Engineer: The target is a DUF4288 domain-containing protein from a Hyphomicrobiaceae bacterium.

Target sequence: MFSWLRRRDEQIYPKDEMGEALYRFCSNPGKLPAEVAVWYDVYFDAEADADAVAKVLEQRRIDVMRDHDEEPNEGYGPWNIDFELPVRARHIDLKMSHDQIGRLVADYRGKIATCDISKWDGDEDE

Starting nanobody, numbered sequentially along the chain: EVQLVESGGGLVQAGGSLRLSCVASGIDLDSFYMAWYRQPPGNERDWVATIFLDSTYYADSVKGRFTVSRDNAKNTLYLQMNSLEPEDTATYYCWDGTSGIWGQGTLVTVSS

Backbone model:
């Protein structure tokens, strides 16, 4: 019975990290907003690396929060940056975002700890 | 007063080339996220190409034929369109993902 109810469209919501995040945010494609906020929480072993990535992002007009976590989770360094990006609410753009932020962070020996999707406050109506 | 103004559209024969320009004013064109879209007559607006943090991405239908680029000194985003096909006929729009601002569009007509 329930198997014939609304099925997840895997072209809109592929079964990867960004597809799952988009599906959790809004499982109805007709209600997806134009853009979403993608939050990145990133950790580094060295302060200089965190600062370098923050400066790249700030040059591109992204506001970056910096923090020092004296007791980071296992596998993460103590230097944190946190930022949000407005990204079109489509899997291809979310994947671009995650891939490009991942590359930037990895080039400076960092790790993305979390990547979350929430409502973007810069756009009011559909 | 952020504006994006496209130019370079026109009538071209199939197999021809055009270069579109999108001049930004009111912002620096160092946005992390800019794109080209197109709207064929009577259809929805389709994604064409994106620059994200200096990496470029293309829709399958234009890959290998179109090239997006940016000239920060001129505050201009470009779309070089080669090997044009009649199916490329559309109004082309520049979009800035940071501000959510669209340009007014420039019409490209590809004749057979």
């Amino acid at each position: 019975m329930f198997s014939w109810l609304r099925r997840r469209d895997e072209q809109i919501y592929p079964k990867d990290e960004m597809g799952e995040a988009l599906y959790r945010f809004c499982s109805n494609p007709g209600k997806l907003p134009a853009e979403v906020a993608v939050w990145y929480d990133v950790y580094f072993d060295a302060e200089a690396d965190a600062d370098a990535v923050a400066k790249v992002l700030e040059q591109r007009r992204i506001d970056v929060m910096r923090d020092h976590d004296e007791e980071p989770n296992e596998g993460y360094g103590p230097w944190n940056i946190d930022f949000e990006l407005p990204v079109r609410a489509r899997h291809i753009d979310l994947k671009m975002s995650h891939d490009q932020i991942g590359r930037l962070v990895a080039d400076y020996r960092g790790k993305i700890a979390t990547c979350d999707i929430s409502k973007w406050d810069g756009d009011e109506d559909e | 007063e952020v504006q994006l103004v496209e130019s370079g559209g026109g009538l071209v024969q199939a197999g021809g080339s055009l270069r579109l320009s999108c001049v930004a004013s009111g912002i620096d064109l160092d946005s992390f996220y800019m794109a080209w879209y197109r709207q064929p007559p009577g259809n929805e607006r389709d994604w064409v190409a994106t620059i994200f943090l200096d990496s470029t991405y293309y829709a399958d239908s234009v890959k290998g034929r179109f090239t997006v680029s940016r000239d920060n000194a001129k505050n201009t985003l470009y779309l070089q369109m080669n090997s044009l096909e009649p199916e490329d006929t559309a109004t082309y729009y520049c979009w800035d993902g940071t501000s959510g601002i669209w340009g007014q569009g420039t019409l490209v007509t590809v004749s057979s």

Analyst: All structures and outcomes here are computed, and no affinity has been measured.

Engineer: The first mutant is F52Q+T98E. In CDR2, F52 rests on the target's S97 and Q100, and in CDR3, T98 touches its R61. What happens?

Analyst: Predicted affinity decreases sharply, and no reliable binding pose emerges. Replacing an aromatic ring with a polar amide may cost packing, but the two mutations aren't separated.

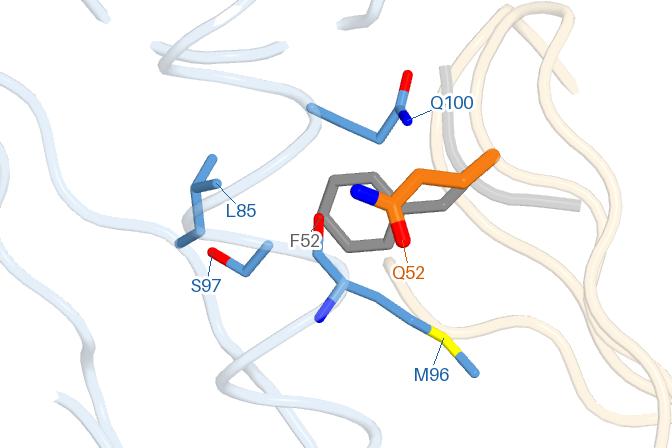
F52Q overlaid on the parent's pose near target L85, M96, S97 and Q100, with old side chains gray, new ones orange and target residues blue in all close-ups. Here and below, any dashes link polar atoms that lie close in one sampled model; the discussion ignores those that don't recur across predictions.

Engineer: What about D30N+F32W+S55G+T98K? In CDR1, D30 makes a backbone hydrogen bond to target R60, and F32 lies against target R60, I62, L85 and P86. S55 hydrogen-bonds to the target's Q100, and T98 meets its R61.

Analyst: Predicted affinity increases, so this becomes the parent. W32 covers the same patch with a larger ring, G55 bonds to Q100 through its backbone, and N30 only grazes R60. K98 bonds to R61's backbone despite their like charges. Tryptophan plausibly suits that largely nonpolar patch, though no mutation can take sole credit.

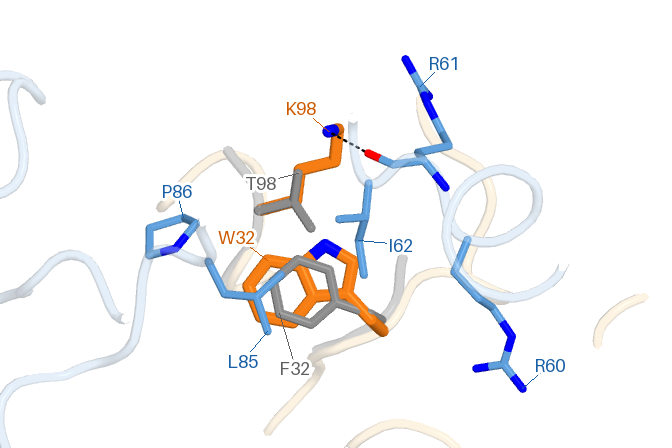
F32W and T98K with target R60, R61, I62, L85 and P86.

Engineer: And G100N? This CDR3 glycine has no lasting contact with the target.

Analyst: It is expected to be a stronger binder and is carried forward. N100 packs against the target's E35, and the binder's F52 now reaches target V87. The added polar side chain may help seat the whole nanobody.

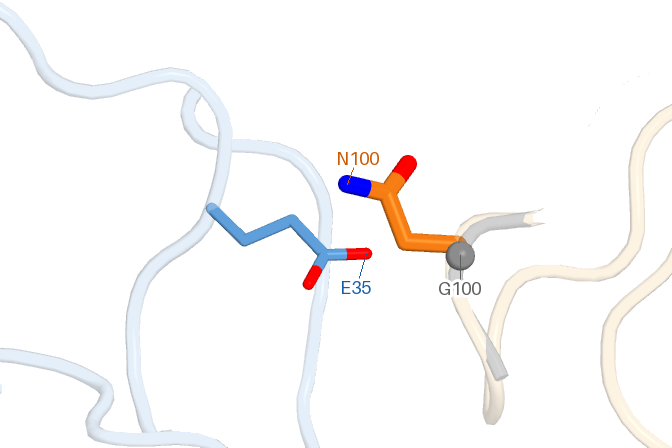
G100N beside target E35.

Engineer: Next is N30S+F52Q+L53V+G55E. N30 grazes target R60, while F52 now spans target L85, V87, M96, S97 and Q100. L53 leans on the target's Q100 and I101, and G55 bonds to that same glutamine.

Analyst: That brings a large predicted loss, with no dependable pose. Three mutations fall in CDR2, so its fit against the target's helix is a likely casualty.

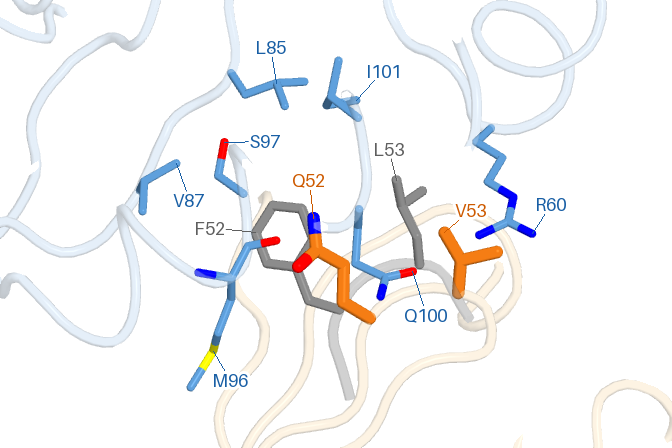
F52Q and L53V overlaid on the parent's pose near target L85, V87, M96, Q100 and I101.

Engineer: How about L53V+G55A, changing the leucine on target Q100 and I101 and the glycine bonded to Q100?

Analyst: The mutant is expected to be a much weaker binder and cannot be placed with certainty. Valine has less reach than leucine, and alanine restricts the backbone more than glycine. Either could matter.

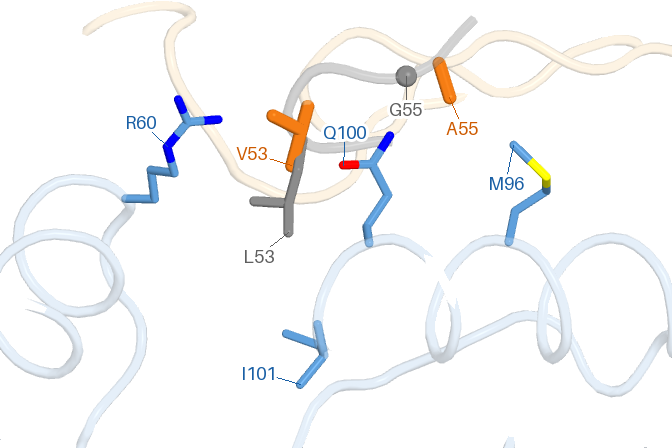
L53V and G55A near target R60, M96, Q100 and I101.

Engineer: Consider D28W+L53Y+Y57F+W95E. D28 forms a salt bridge with target R61, and L53 touches target Q100 and I101. Y57 rests on the target's M96 and bonds to its Q100, while W95 lies against its R88.

Analyst: Predicted affinity falls steeply, leaving no trustworthy pose. The mutant removes a charge pair and a hydrogen-bonding hydroxyl while reshaping two packing residues, so the cause is unresolved.

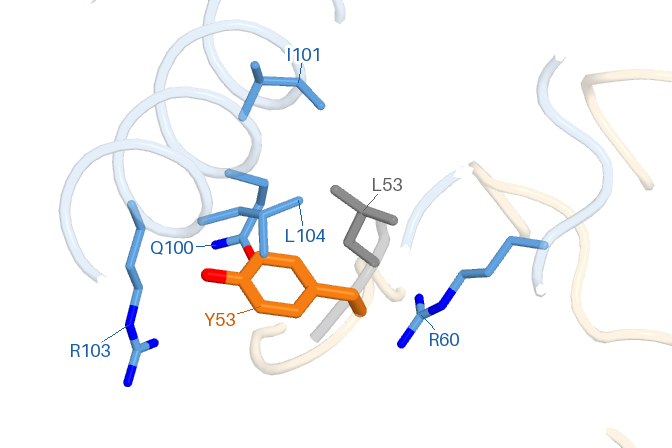
L53Y overlaid on the parent's pose near target R60, Q100, I101, R103 and L104.

Engineer: What does N30S+T50R+Y57F+N100T do? N30 skims target R60, T50 and Y57 share target M96, Y57 bonds to target Q100, and N100 touches target E35.

Analyst: It gives a large predicted loss, and the pose is undetermined. A long, charged arginine may fit poorly against methionine, and phenylalanine cannot keep tyrosine's hydroxyl bond, but neither is tested alone.

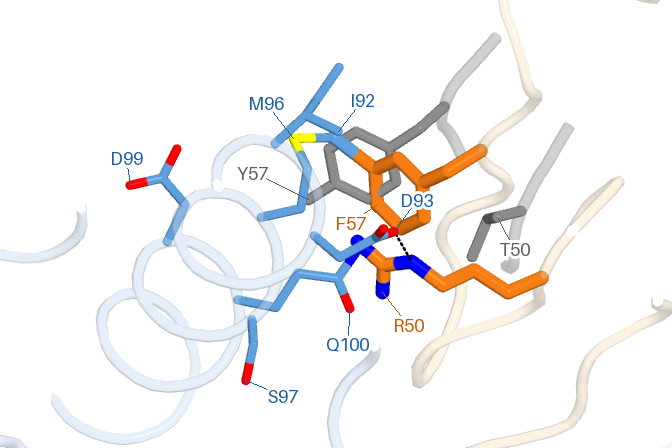
T50R and Y57F near target I92, D93, M96 and Q100.

Engineer: And T50M+G97N? T50 sits on target M96, and G97 in CDR3 lightly brushes target E35 and P86.

Analyst: Predicted affinity decreases greatly, without a credible pose. Both replacements are bulkier, so crowding at either site is possible.

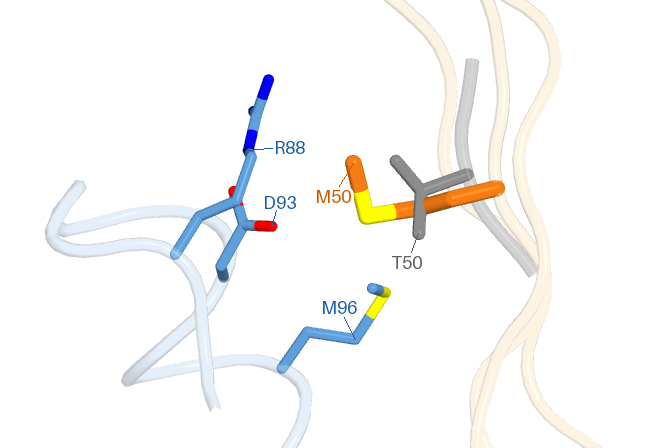
T50M near target R88, D93 and M96.

Engineer: Then comes D28T+S99D. D28 has that salt bridge to target R61, and S99 has no regular partner on the target.

Analyst: This is a predicted gain, and it becomes the parent. T28 still packs against R61 without the charge pairing, D99 makes no persistent contact, and K98 loses its bond to R61's backbone. The contacts don't explain the improvement.

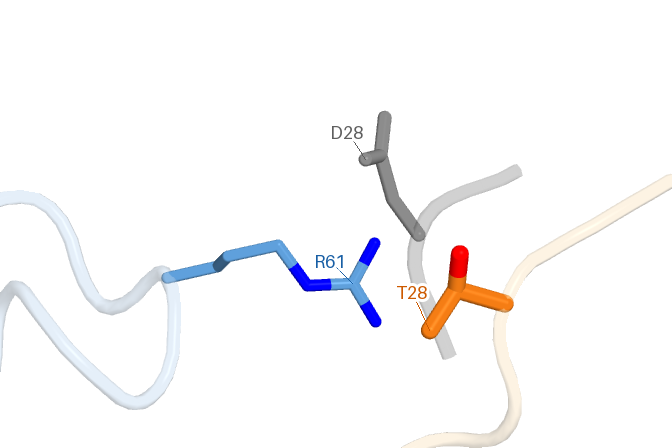
D28T beside target R61.

Engineer: What about T28I+Y33K+F52R+Y57G? T28 touches target R61. Y33 rests on target V87 and hydrogen-bonds to target D93 and the backbone of R88. F52 and Y57 both meet the target's M96 and Q100.

Analyst: A far weaker binder is expected, with no convincing pose. Three aromatic rings disappear and two positive charges enter the interface, which probably undermines its packing.

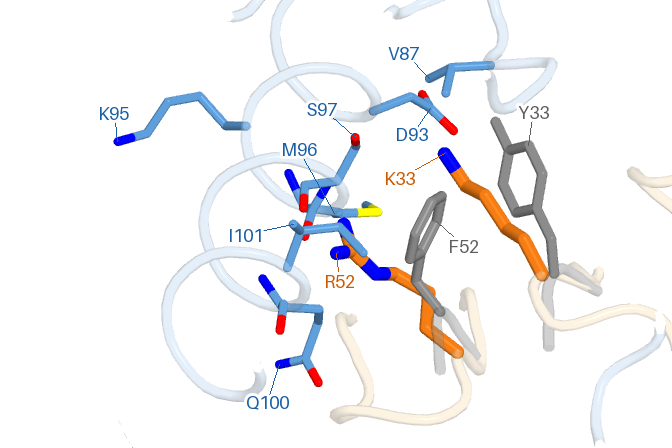
Y33K and F52R overlaid on the parent's pose near target V87, D93, M96, S97 and Q100.

Engineer: How does Y33S+W95E fare? Y33 engages target V87, R88 and D93, while W95 now only skims target E35 and R88.

Analyst: Predicted affinity decreases. Neither new residue holds a contact. Binder W32 shifts its packing from target R60 to R61 and bonds to R60 backbone to backbone. In the framework, W47 reaches target R88 while Y37 loses its bond there, and F52 leaves target V87. Serine is probably too short to replace tyrosine, though W95E may contribute.

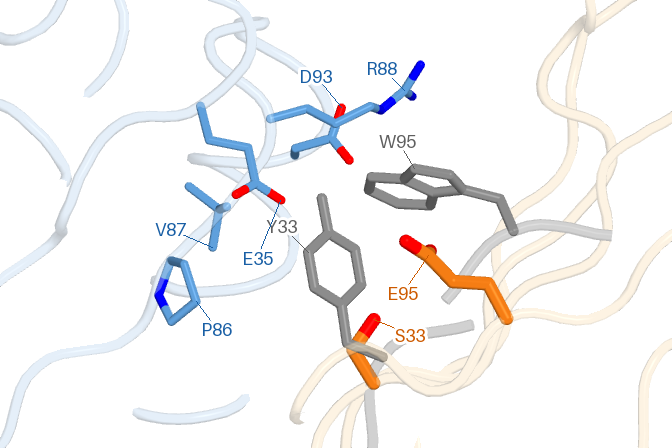
Y33S and W95E with target E35, P86, V87, R88 and D93.

Engineer: Next is S31K+L53I+G55T+Y57E. S31 brushes target R60, and the other three gather around target Q100, with L53 also on its I101 and Y57 on its M96.

Analyst: The predicted loss is large, and no pose is well supported. Branching close to the backbone at 53 and 55 could distort CDR2, and glutamate lacks tyrosine's flat packing surface. Their shares are unknown.

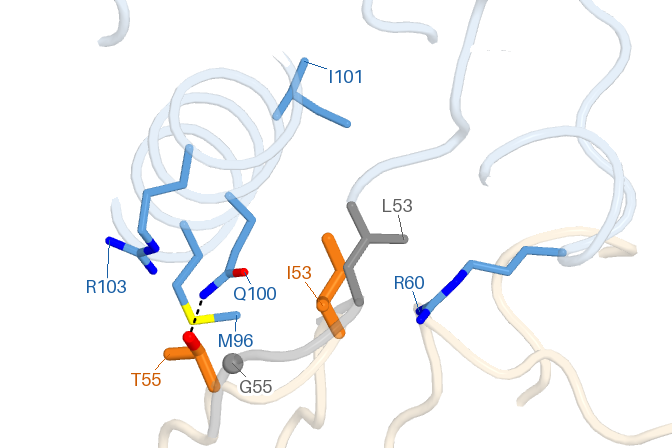
L53I and G55T near target R60, M96, Q100 and I101.

Engineer: And N30R+F52V+D54N+K98R? N30 and K98 lightly touch target R61, and F52 lies between the target's strand and helix. D54 has a salt bridge to target R60 and a backbone bond to target Q100.

Analyst: Predicted affinity drops a long way, and the placement is uncertain. Losing the ring and the salt bridge could each hurt, as could extra positive charge near the target's arginines.

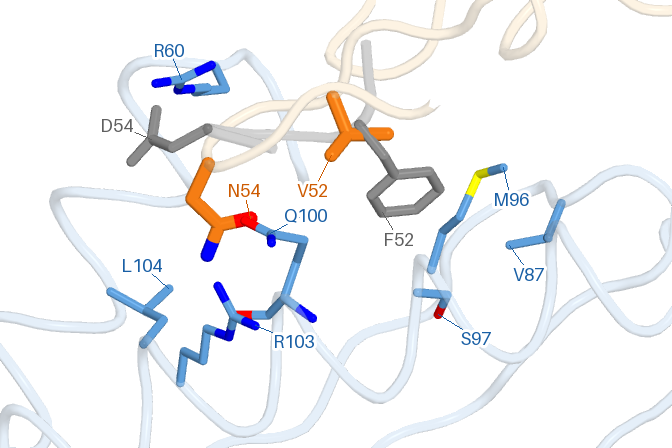
F52V and D54N overlaid on the parent's pose near target R60, V87, M96, S97 and Q100.

Engineer: What about F52Y alone? The phenylalanine touches target L85, V87, M96, S97 and Q100.

Analyst: It is expected to be a weaker binder. Yet Y52 keeps those neighbors and adds hydrogen bonds to target S97 and the backbone of P86. Binder Y33 also reaches P86, and Y57 bonds to target D99. The contacts don't account for the loss, although burying a hydroxyl may cost more than its bonds repay.

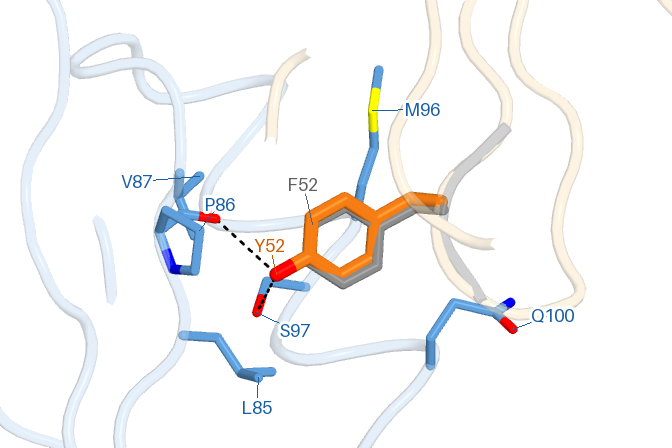
F52Y among target L85, P86, V87, M96, S97 and Q100.

Engineer: And K98R by itself? The lysine makes only glancing contact with target E35, R61 and P86.

Analyst: Predicted affinity is essentially unchanged, and the parent keeps lysine. R98 places its positive charge near R61, and this peripheral site seems to accept either residue. That suggests the other mutations drove the loss in N30R+F52V+D54N+K98R.

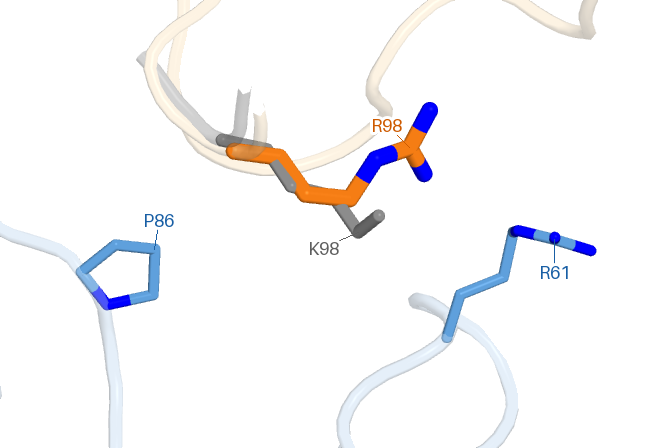
K98R near target R61 and P86.

Engineer: What does G55E do alone, given the glycine's backbone bond to target Q100?

Analyst: Predicted affinity decreases sharply. E55 packs against Q100 but lacks that bond. The binder's Y57 also loses its bond to Q100, L53 leaves target I101, and F52 leaves target V87. Since the starting serine was accommodated here, the likely problem is a longer, charged side chain unseating CDR2.

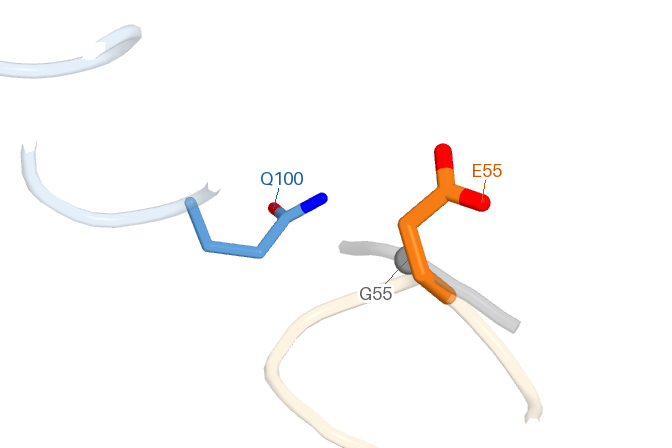
G55E beside target Q100.

Engineer: How about L53G, removing the side chain that lies on target Q100 and I101?

Analyst: A much weaker binder is expected. G53 scarcely reaches Q100, the pose moves, and binder W32 comes away from target L85 and P86. Leucine appears to brace the wider interface. Valine, isoleucine and tyrosine also accompanied predicted losses here, though always with other mutations.

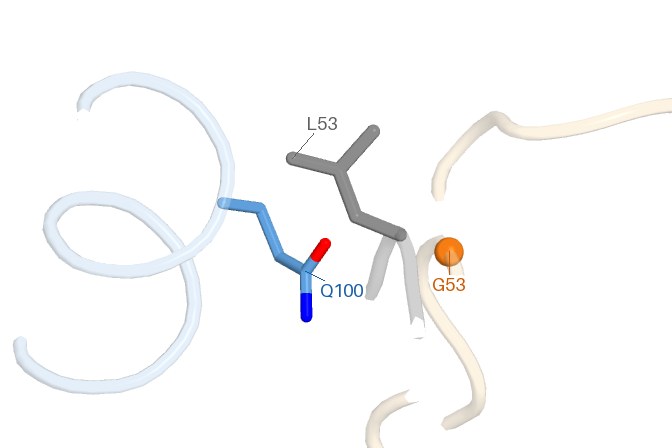
L53G near target Q100, with the parent overlaid on the mutant's pose.

Engineer: And G97S? The glycine just skims target E35 and P86.

Analyst: The result is a large predicted loss. S97 still brushes E35, and binder W32 gains target V87, but F52 loses target L85 and V87, and L53 loses target I101. CDR3 may need glycine's small size or backbone freedom here, which would also fit the result with T50M+G97N.

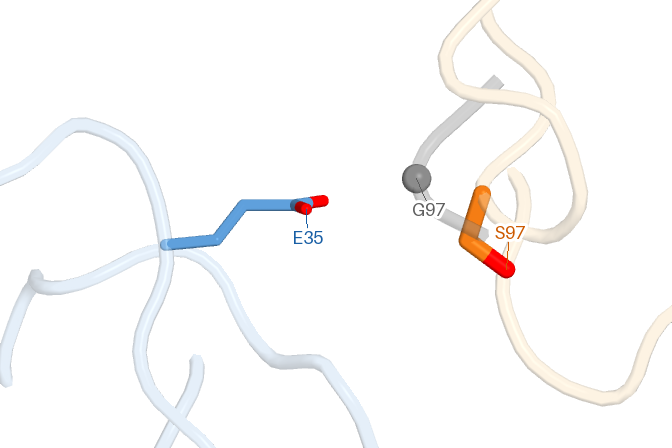
G97S beside target E35.

Engineer: What about N100L, where the asparagine packs against target E35?

Analyst: Predicted affinity falls substantially. L100 still touches E35, but binder F52 loses target L85 and V87. A nonpolar side chain probably suits this acidic neighbor less well than an amide that can share its watery surroundings.

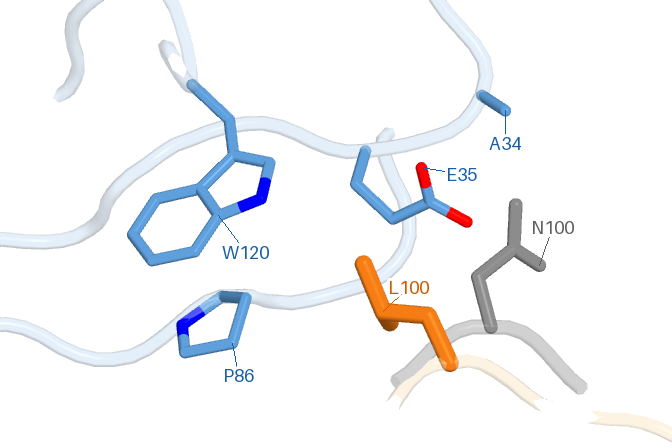
N100L near target A34, E35, P86 and W120.

Engineer: Which design comes out best overall?

Analyst: The parent carrying D28T+D30N+F32W+S55G+T98K+S99D+G100N. It is expected to be a much stronger binder than the start, and its modelled interface is confident.

Final sequence: EVQLVESGGGLVQAGGSLRLSCVASGITLNSWYMAWYRQPPGNERDWVATIFLDGTYYADSVKGRFTVSRDNAKNTLYLQMNSLEPEDTATYYCWDGKDNIWGQGTLVTVSS

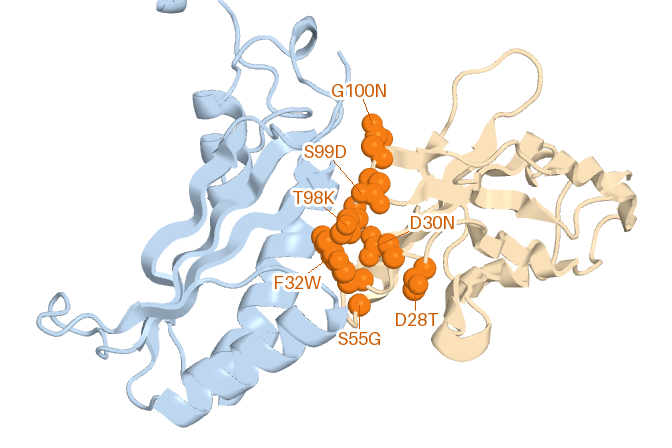
The final complex, with the target pale blue, the binder pale orange and side chains that differ from the start as orange spheres.

Engineer: So what does this target want from a binder?

Analyst: The predictions favor aromatic and nonpolar packing across the target's L85 to R88 strand and its helical residues I92 to I101. Binder F52 bridges the two and does better without a hydroxyl, while L53 covers target Q100 and I101. W32 fills the patch around target I62, L85 and P86, and W47 and T50 rest on target M96.

Polar contacts surround that packing. Binder Y33 bonds to target D93 and R88, Y37 to target R88, and D54 pairs with target R60. Y57 and the backbones of D54 and G55 hold target Q100. Many of these residues were changed only in groups or not at all, so their individual worth is less certain.

Single mutations support keeping binder F52, L53, G55, G97 and N100, while position 98 takes lysine or arginine. The predictions argue against stripping the aromatic rings, removing the side chain at 53, putting glutamate at 55, enlarging 97 or making 100 nonpolar.